Designing a minibinder against CheY

The target is the chemotaxis response regulator CheY from Propionispora, possibly a single domain of it.

Target sequence: MPRILIVDDSRLFRDSLKKMIEPRLSSEYAEAANGIEALEKHRSFQPDIIFTGIVMPPPDGIALLKIISEIDNKAVLVIISALGSQPAVYKECMTAGAFAVLTKPLKHEMILSVINSIQSELKIGV

Starting binder sequence: MRRRREFRRAVRAFRRAWRRYRRRLRRLFRERRRRGGLDRSQLVAVLFILAYFAGLGAEQISRIFEFFENEEFREELREIVFSD

Modelled complex:
Amino acid sequence: MPRILIVDDSRLFRDSLKKMIEPRLSSEYAEAANGIEALEKHRSFQPDIIFTGIVMPPPDGIALLKIISEIDNKAVLVIISALGSQPAVYKECMTAGAFAVLTKPLKHEMILSVINSIQSELKIGV
Amino acid sequence: MRRRREFRRAVRAFRRAWRRYRRRLRRLFRERRRRGGLDRSQLVAVLFILAYFAGLGAEQISRIFEFFENEEFREELREIVFSD
């Protein structure tokens, strides 16, 4: 079962995201409210997939993406943010190592599509 | 006074972590501005990556990062990074 870390300051959003993922992928979950907690959870939980927002106290989601990409070459990192539709933000996230950038508000089709893509990525090299 | 002791303790902890992990960090930042030094955002990344390798918890990281807002603390960290 893949291990999923959800990083966002809103518990309601984290719960909503879990409900959207659960029907598509049987998973173990950990949660973090900010980037500092996310780094601690990355170490202790060893996630396969990380969903993170952008706007939060340092390290923000883009910094978190850069940090984790430098120390972990296996985890799949997905950005979810209202800012994701801005071309400059999208480019910065993808350059920093994001697997995907999803724009809030989330649609069911977005989650379905990204989960299918992640499952294909996780099978690479098997 | 208590803040000053904690400041110095944090600088020493950073120096110890840097000496232990600096080879890995230099490799990680090889393609960035490694020849031109570390800007503020890169120094932030160094701090969090060192804390990660040292196994620090979120509360410990938060306390250390509070000193990062202090310009003198950042200067001390830069000095450590570039003296070796």
């Amino acid at each position: 079962m893949p291990r999923i870390l959800i990083v966002d300051d809103s518990r309601l959003f984290r719960d909503s995201l879990k409900k959207m993922i659960e029907p598509r992928l049987s998973s173990e979950y950990a949660e973090a409210a900010n980037g500092i907690e996310a780094l601690e959870k990355h170490r202790s939980f060893q996630p396969d997939i990380i969903f993170t927002g952008i706007v939060m106290p340092p390290p923000d989601g883009i910094a978190l993406l850069k940090i984790i990409s430098e120390i972990d070459n296996k985890a799949v990192l997905v950005i979810i943010s209202a800012l994701g539709s801005q071309p400059a933000v999208y480019k910065e996230c993808m350059t920093a190592g994001a697997f995907a950038v999803l724009t809030k508000p989330l649609k069911h089709e977005m989650i379905l599509s990204v989960i299918n893509s992640i499952q294909s990525e996780l099978k690479i090299g098997v | 006074m208590r803040r000053r002791r904690e400041f110095r303790r944090a600088v020493r902890a950073f120096r110890r972590a840097w000496r232990r992990y600096r080879r890995r960090l230099r490799r990680l930042f090889r393609e960035r501005r490694r020849r031109g030094g570390l800007d503020r955002s890169q120094l932030v990344a160094v701090l969090f990556i060192l804390a990660y390798f040292a196994g620090l918890g979120a509360e410990q990281i938060s306390r250390i990062f509070e000193f990062f807002e202090n310009e003198e603390f950042r200067e001390e960290l830069r000095e450590i990074v570039f003296s070796d």

All structures and effects described here come from computation, not from experiment.

Step 1. Problem: How does the starting binder fare with R32Y + S62D, in its first and third helices? Solution: It underperforms in silico, with no reliable placement on the target. R32 had no stable contact and S62 only grazed target I36, so lost contacts explain little. The start remains the working design.

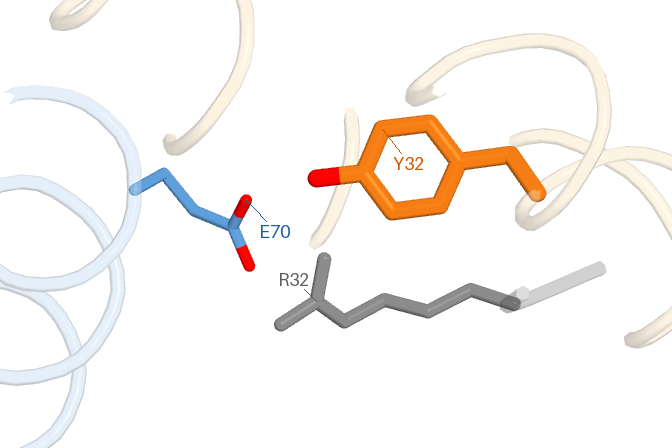
R32Y near target E70, overlaid on the earlier pose, with the old side chain gray, the new one orange and target residues blue. Throughout, dashed lines are the polar contacts of just the one model drawn; only those that persist from model to model count as bonds in the text.

Step 2. Problem: What follows from Y52F + F65E, in helices 2 and 3? Solution: The variant is less likely to bind, by the model, and its pose is uncertain. Y52 hydrogen-bonded to target H42, and F65 rested on target P58. Removing a hydroxyl and putting a charge beside a proline ring could each be costly.

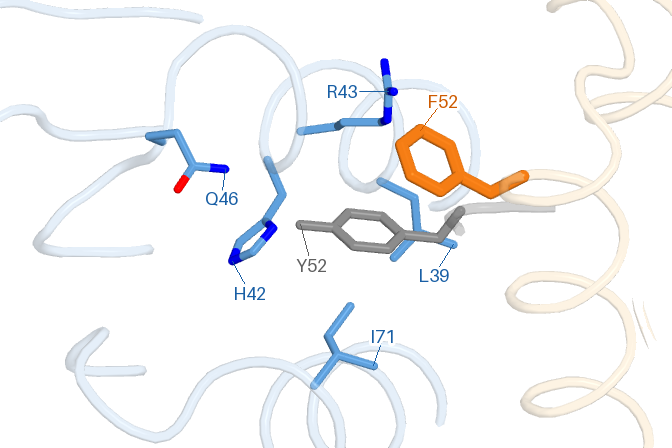
Y52F overlaid on the earlier pose, near target H42, R43 and I71.

Step 3. Problem: What does A45G + F48W do in helix 2? Solution: It is predicted to destabilize the complex, leaving no trustworthy pose. A45 only brushed target I67, but F48 filled a hydrophobic patch of target I36, L39, P58, P59 and I67. Tryptophan may be too large there, and glycine may loosen the helix.

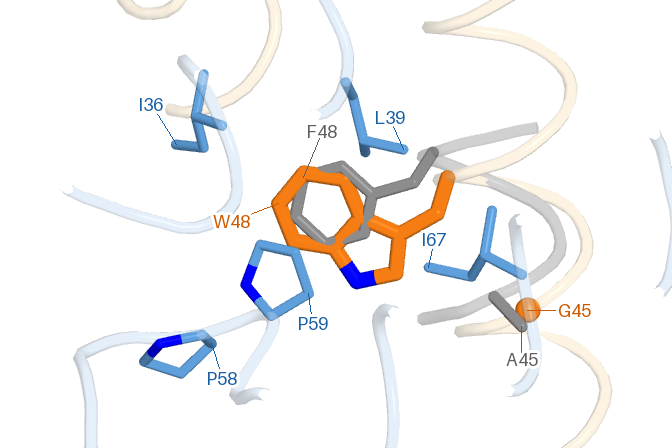
F48W + A45G with target I36, L39, P58, P59 and I67.

Step 4. Problem: How does Y52N + F53L fare, also in helix 2? Solution: The pair underperforms in silico and cannot be placed reliably. Both original rings lay against target I71, and the shorter replacements probably cover it less well.

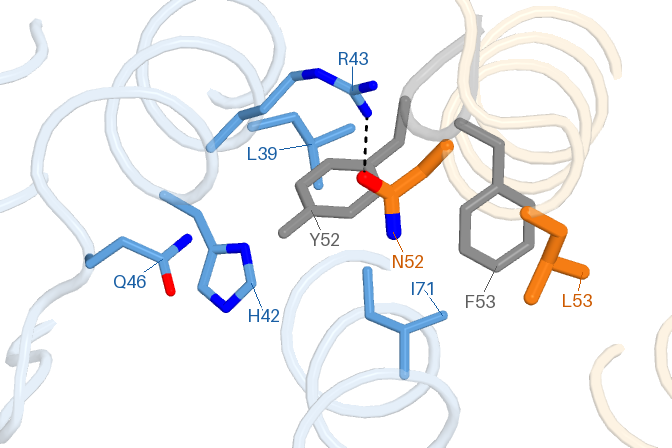
Y52N + F53L with target H42, R43 and I71.

Step 5. Problem: What about L28E + R32L in helix 1? Solution: By the model, binding is less likely, and no clear pose emerges. L28 leaned on target E70, so glutamate may bring like charges together. R32 had no lasting contact to lose.

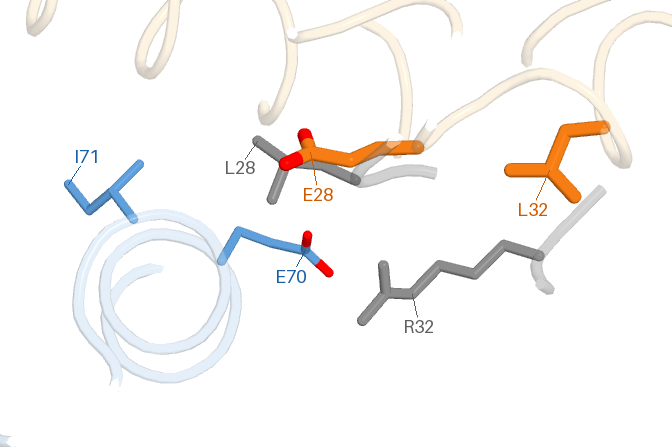
L28E + R32L near target E70 and I71.

Step 6. Problem: What is the effect of G55D + A58D, in the loop after helix 2 and in helix 3? Solution: The mutations are predicted to destabilize the complex, and the pose is unresolved. G55 grazed target R43, and A58 grazed target I36 and E40, whose charge could repel an aspartate. The working design is still the start.

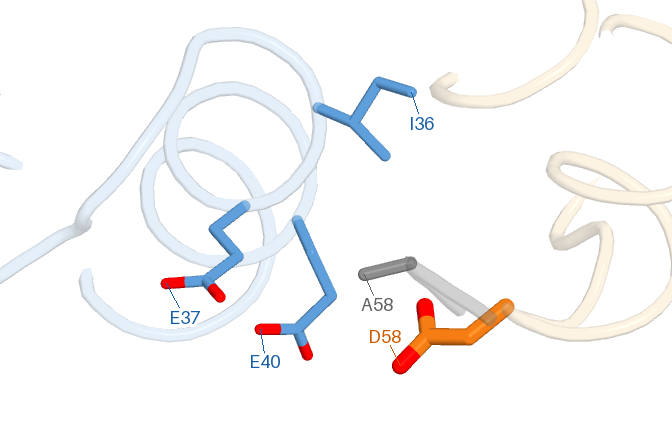
A58D overlaid on the earlier pose, near target I36, E37 and E40.

Step 7. Problem: How does A45R + F48L in helix 2 compare? Solution: It is far more likely to bind, by the model, and becomes the working design. Where alanine hardly reached the target, R45 packs along target K66 and I67 and forms a salt bridge with target E70. L48 holds target L39, P59 and I67 but gives up I36 and P58, while binder I49 loses target I67. The new contacts suggest arginine drives the gain, though neither mutation is tested alone.

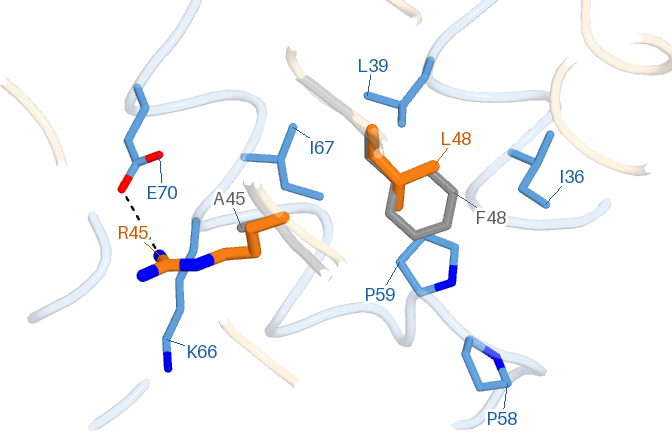
F48L + A45R with target L39, P59, K66, I67 and E70.

Step 8. Problem: What does L28R + R45F + S62Y do, with one mutation in each helix? Solution: It performs about the same in silico and is not kept. The salt bridge to target E70 passes to R28, while F45 packs against target K66, I67 and E70. Y62 hydrogen-bonds to target N34 and rests on target I36, but binder F65 leaves target P58. Gains and losses may cancel.

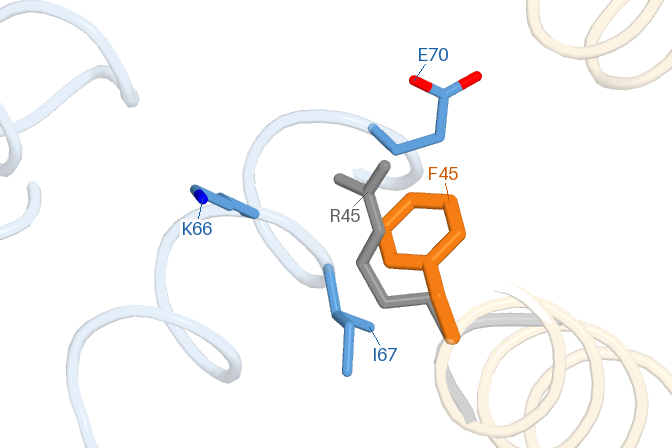
R45F with target K66, I67 and E70.

Step 9. Problem: What happens with L28F + L48F, in helices 1 and 2? Solution: The pair is predicted to stabilize the complex and is carried forward. F48 regains target I36 and P58, suggesting that its ring fills the patch better than leucine. F28 lies against target E70 as leucine did, and binder R24 gains a hydrogen bond to the backbone of target I71.

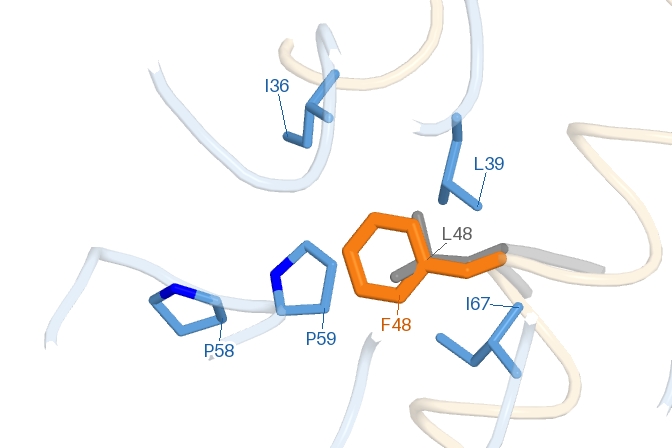
L48F with target I36, L39, P58, P59 and I67.

Step 10. Problem: How does F28Y + G55S + I61V fare, spanning helix 1, the loop and helix 3? Solution: It underperforms badly in silico. Y28 and V61 keep their target partners, E70 and I36. S55 packs against and hydrogen-bonds to target R43, which glycine bonded through the backbone. However, binder R24 and A58 lose their hydrogen bonds to target I71 and E40, perhaps because the binder shifts.

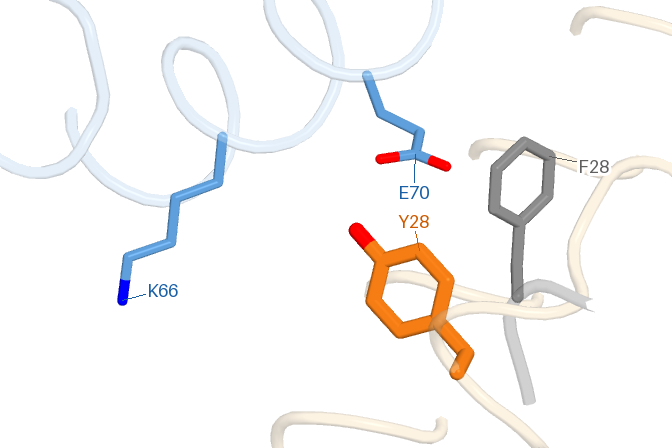
F28Y near target K66 and E70, with the old binder overlaid on the new pose.

Step 11. Problem: What does F28Y + F48S do in helices 1 and 2? Solution: The model makes binding much less likely. Y28 stays on target E70, but S48 retains only target I67, and the hydrogen bond from binder R24 disappears. Binder V44 moves onto target P58 and P59, and binder F65 onto target I36, apparently without making up for the missing ring.

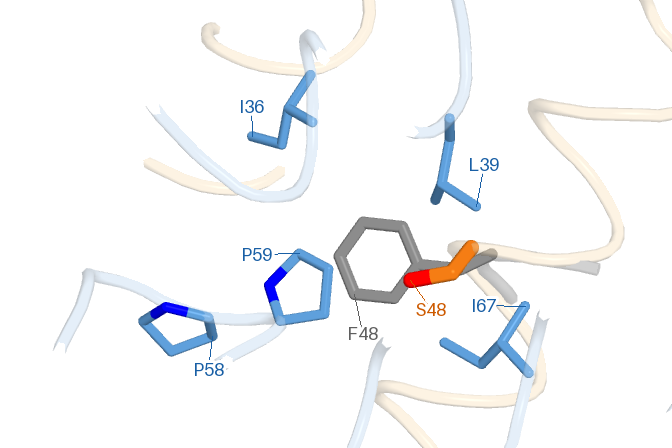
F48S with target I36, L39, P58, P59 and I67.

Step 12. Problem: What about F48H + A58I, in helices 2 and 3? Solution: A large destabilization of the complex is predicted, with no dependable pose. Histidine is probably too polar for the patch F48 occupied. A58 sat snugly against target I36, E37 and E40, where isoleucine may not fit.

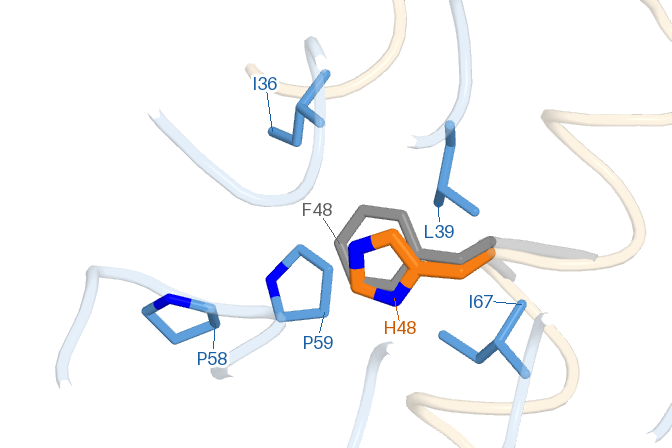
F48H with target I36, L39, P58, P59 and I67.

Step 13. Problem: How does the loop respond to G55Q + G57Y? Solution: The variant underperforms by a wide margin in silico and has no settled placement. G55 made a backbone hydrogen bond with target R43, and G57 skimmed target E40. Replacing both glycines with bulky residues may distort the turn.

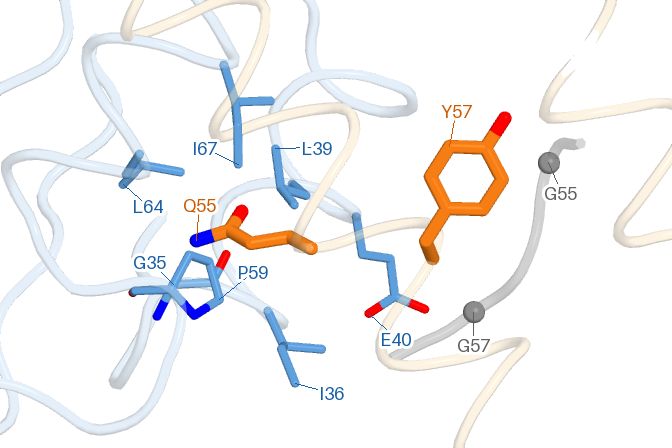
G55Q + G57Y overlaid on the earlier pose, near target I36, L39 and E40.

Step 14. Problem: What follows from R45M + Y52Q in helix 2? Solution: This design is far less likely to bind, by the model, which finds no reliable pose. Methionine avoids the like charge of target K66 but cannot form a salt bridge with target E70. Glutamine lacks the ring that covered target H42, R43 and I71. Either loss could matter.

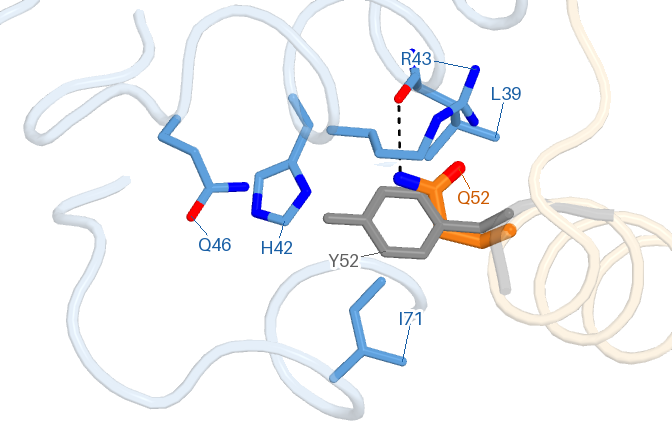
Y52Q with target H42, R43 and I71.

Step 15. Problem: What does F28W + F48L + A58S do across the three helices? Solution: It is predicted to destabilize the complex greatly. W28 stays against target E70, and S58 adds a hydrogen bond to target E40, but L48 again forfeits target I36 and P58. Since leucine served in step 7, the contacts do not fully explain so large a drop.

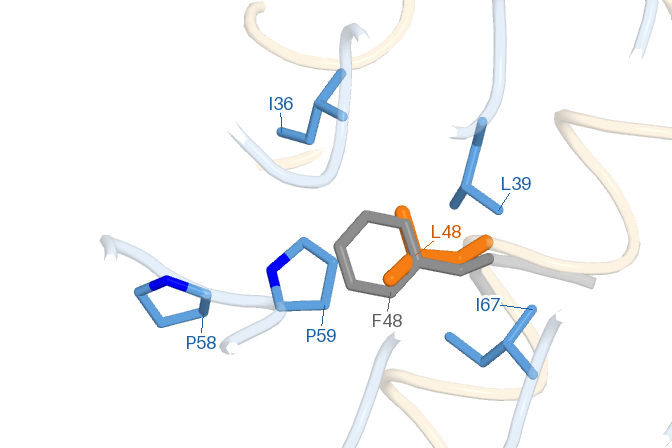
F48L with target I36, L39, P58, P59 and I67.

Step 16. Problem: How does Y52W + A58R fare, in helices 2 and 3? Solution: In silico it underperforms severely, and its pose is uncertain. Tryptophan may be unable to copy tyrosine's hydrogen bond to target H42. Arginine could in principle pair with target E37 or E40, but may lack room where alanine sat.

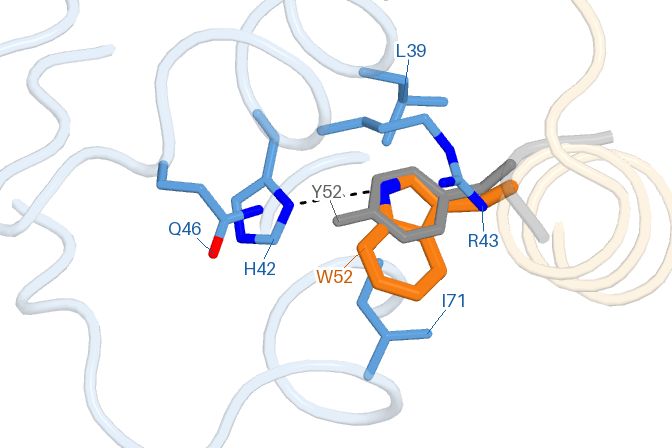
Y52W with target H42, R43 and I71.

Step 17. Problem: What about R32Q + Y52N + L56M, in helix 1, helix 2 and the loop? Solution: Binding becomes much less likely, by the model, with no convincing placement. R32 had no regular partner and L56 only brushed target R43. Losing Y52, with its packing and its bond to target H42, is therefore the likeliest cause.

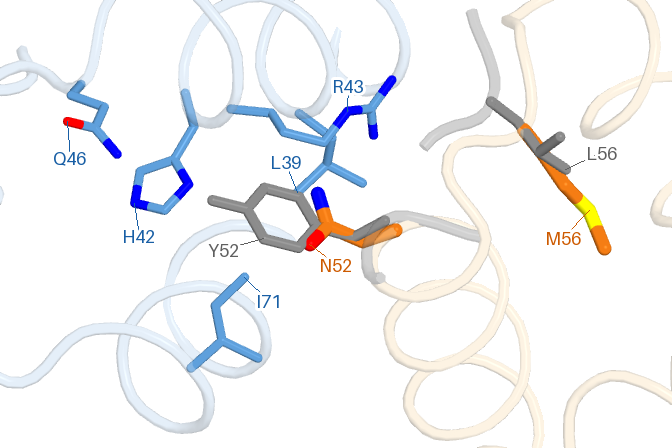
Y52N + L56M with target H42, R43 and I71.

Step 18. Problem: What does L25A + G57T + I61M do, in helix 1, the loop and helix 3? Solution: It outperforms the working design in silico and replaces it. M61 keeps target I36 and also reaches target L39, plausibly extending the hydrophobic contact. T57 lightly touches target R43 as well as E40, and position 25 has no stable contact before or after. The mutations' separate shares are unknown.

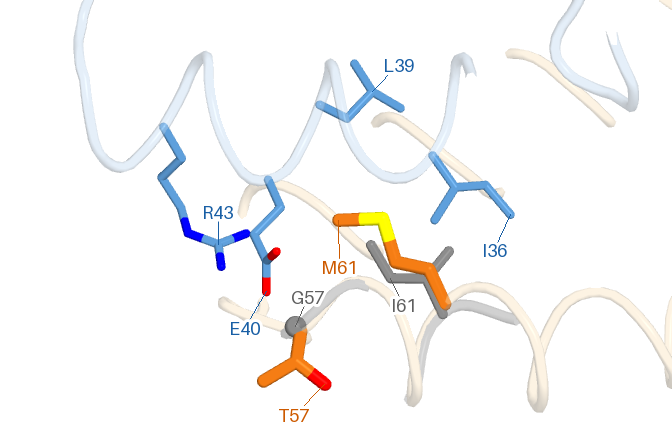
I61M + G57T with target I36, L39, E40 and R43.

Step 19. Problem: How does A13I + F65H fare, in helices 1 and 3? Solution: It is predicted to destabilize the complex and is not kept. Neither residue at 13 makes a lasting target contact. H65 still rests on target P58, so the contacts give no clear cause, though a more polar ring may suit proline less well.

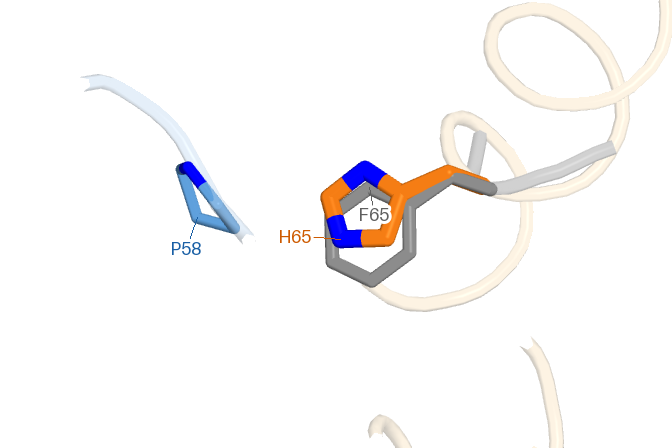
F65H with target P58.

The best design overall comes from step 18 and carries L25A + L28F + A45R + G57T + I61M. It is far more likely to bind than the start, by the model, and its interface is predicted with confidence.

Final binder sequence: MRRRREFRRAVRAFRRAWRRYRRRARRFFRERRRRGGLDRSQLVRVLFILAYFAGLTAEQMSRIFEFFENEEFREELREIVFSD

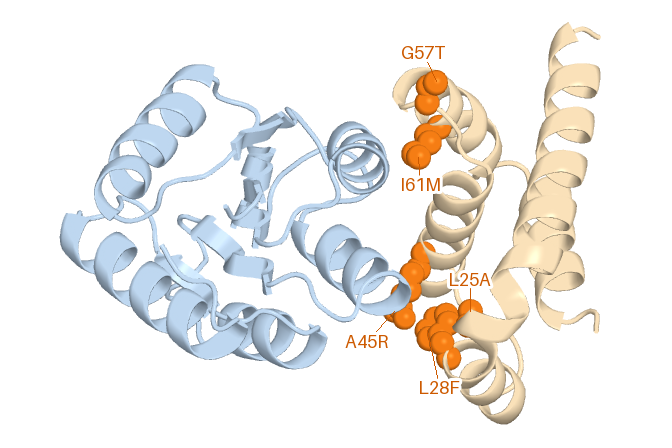
The final complex, with the target pale blue, the binder pale orange and side chains that differ from the start as orange spheres.

The predictions favor hydrophobic cover for target I36, L39, P58, P59 and I67, centered on binder F48 and flanked by M61 and F65. They also favor tyrosine at binder position 52, hydrogen-bonded to target H42 and packed against target L39, R43 and I71, with binder I49 and F53 helping to cover that isoleucine.

Around target K66, I67 and E70, the favored arrangement is a long or large side chain at binder position 45, with F28 against the glutamate. R45 arrives with the large predicted gain, although its salt bridge is absent from the final model. Small residues at binder G55 and A58 appear to suit the close approach to target R43 and E40, where backbone hydrogen bonds form.

The predictions disfavor polar or oversized residues at binder position 48, replacements for Y52, G55 or A58, polar residues at 65 and an acid facing target E70. Because mutations always come in groups here, each of these preferences is an inference.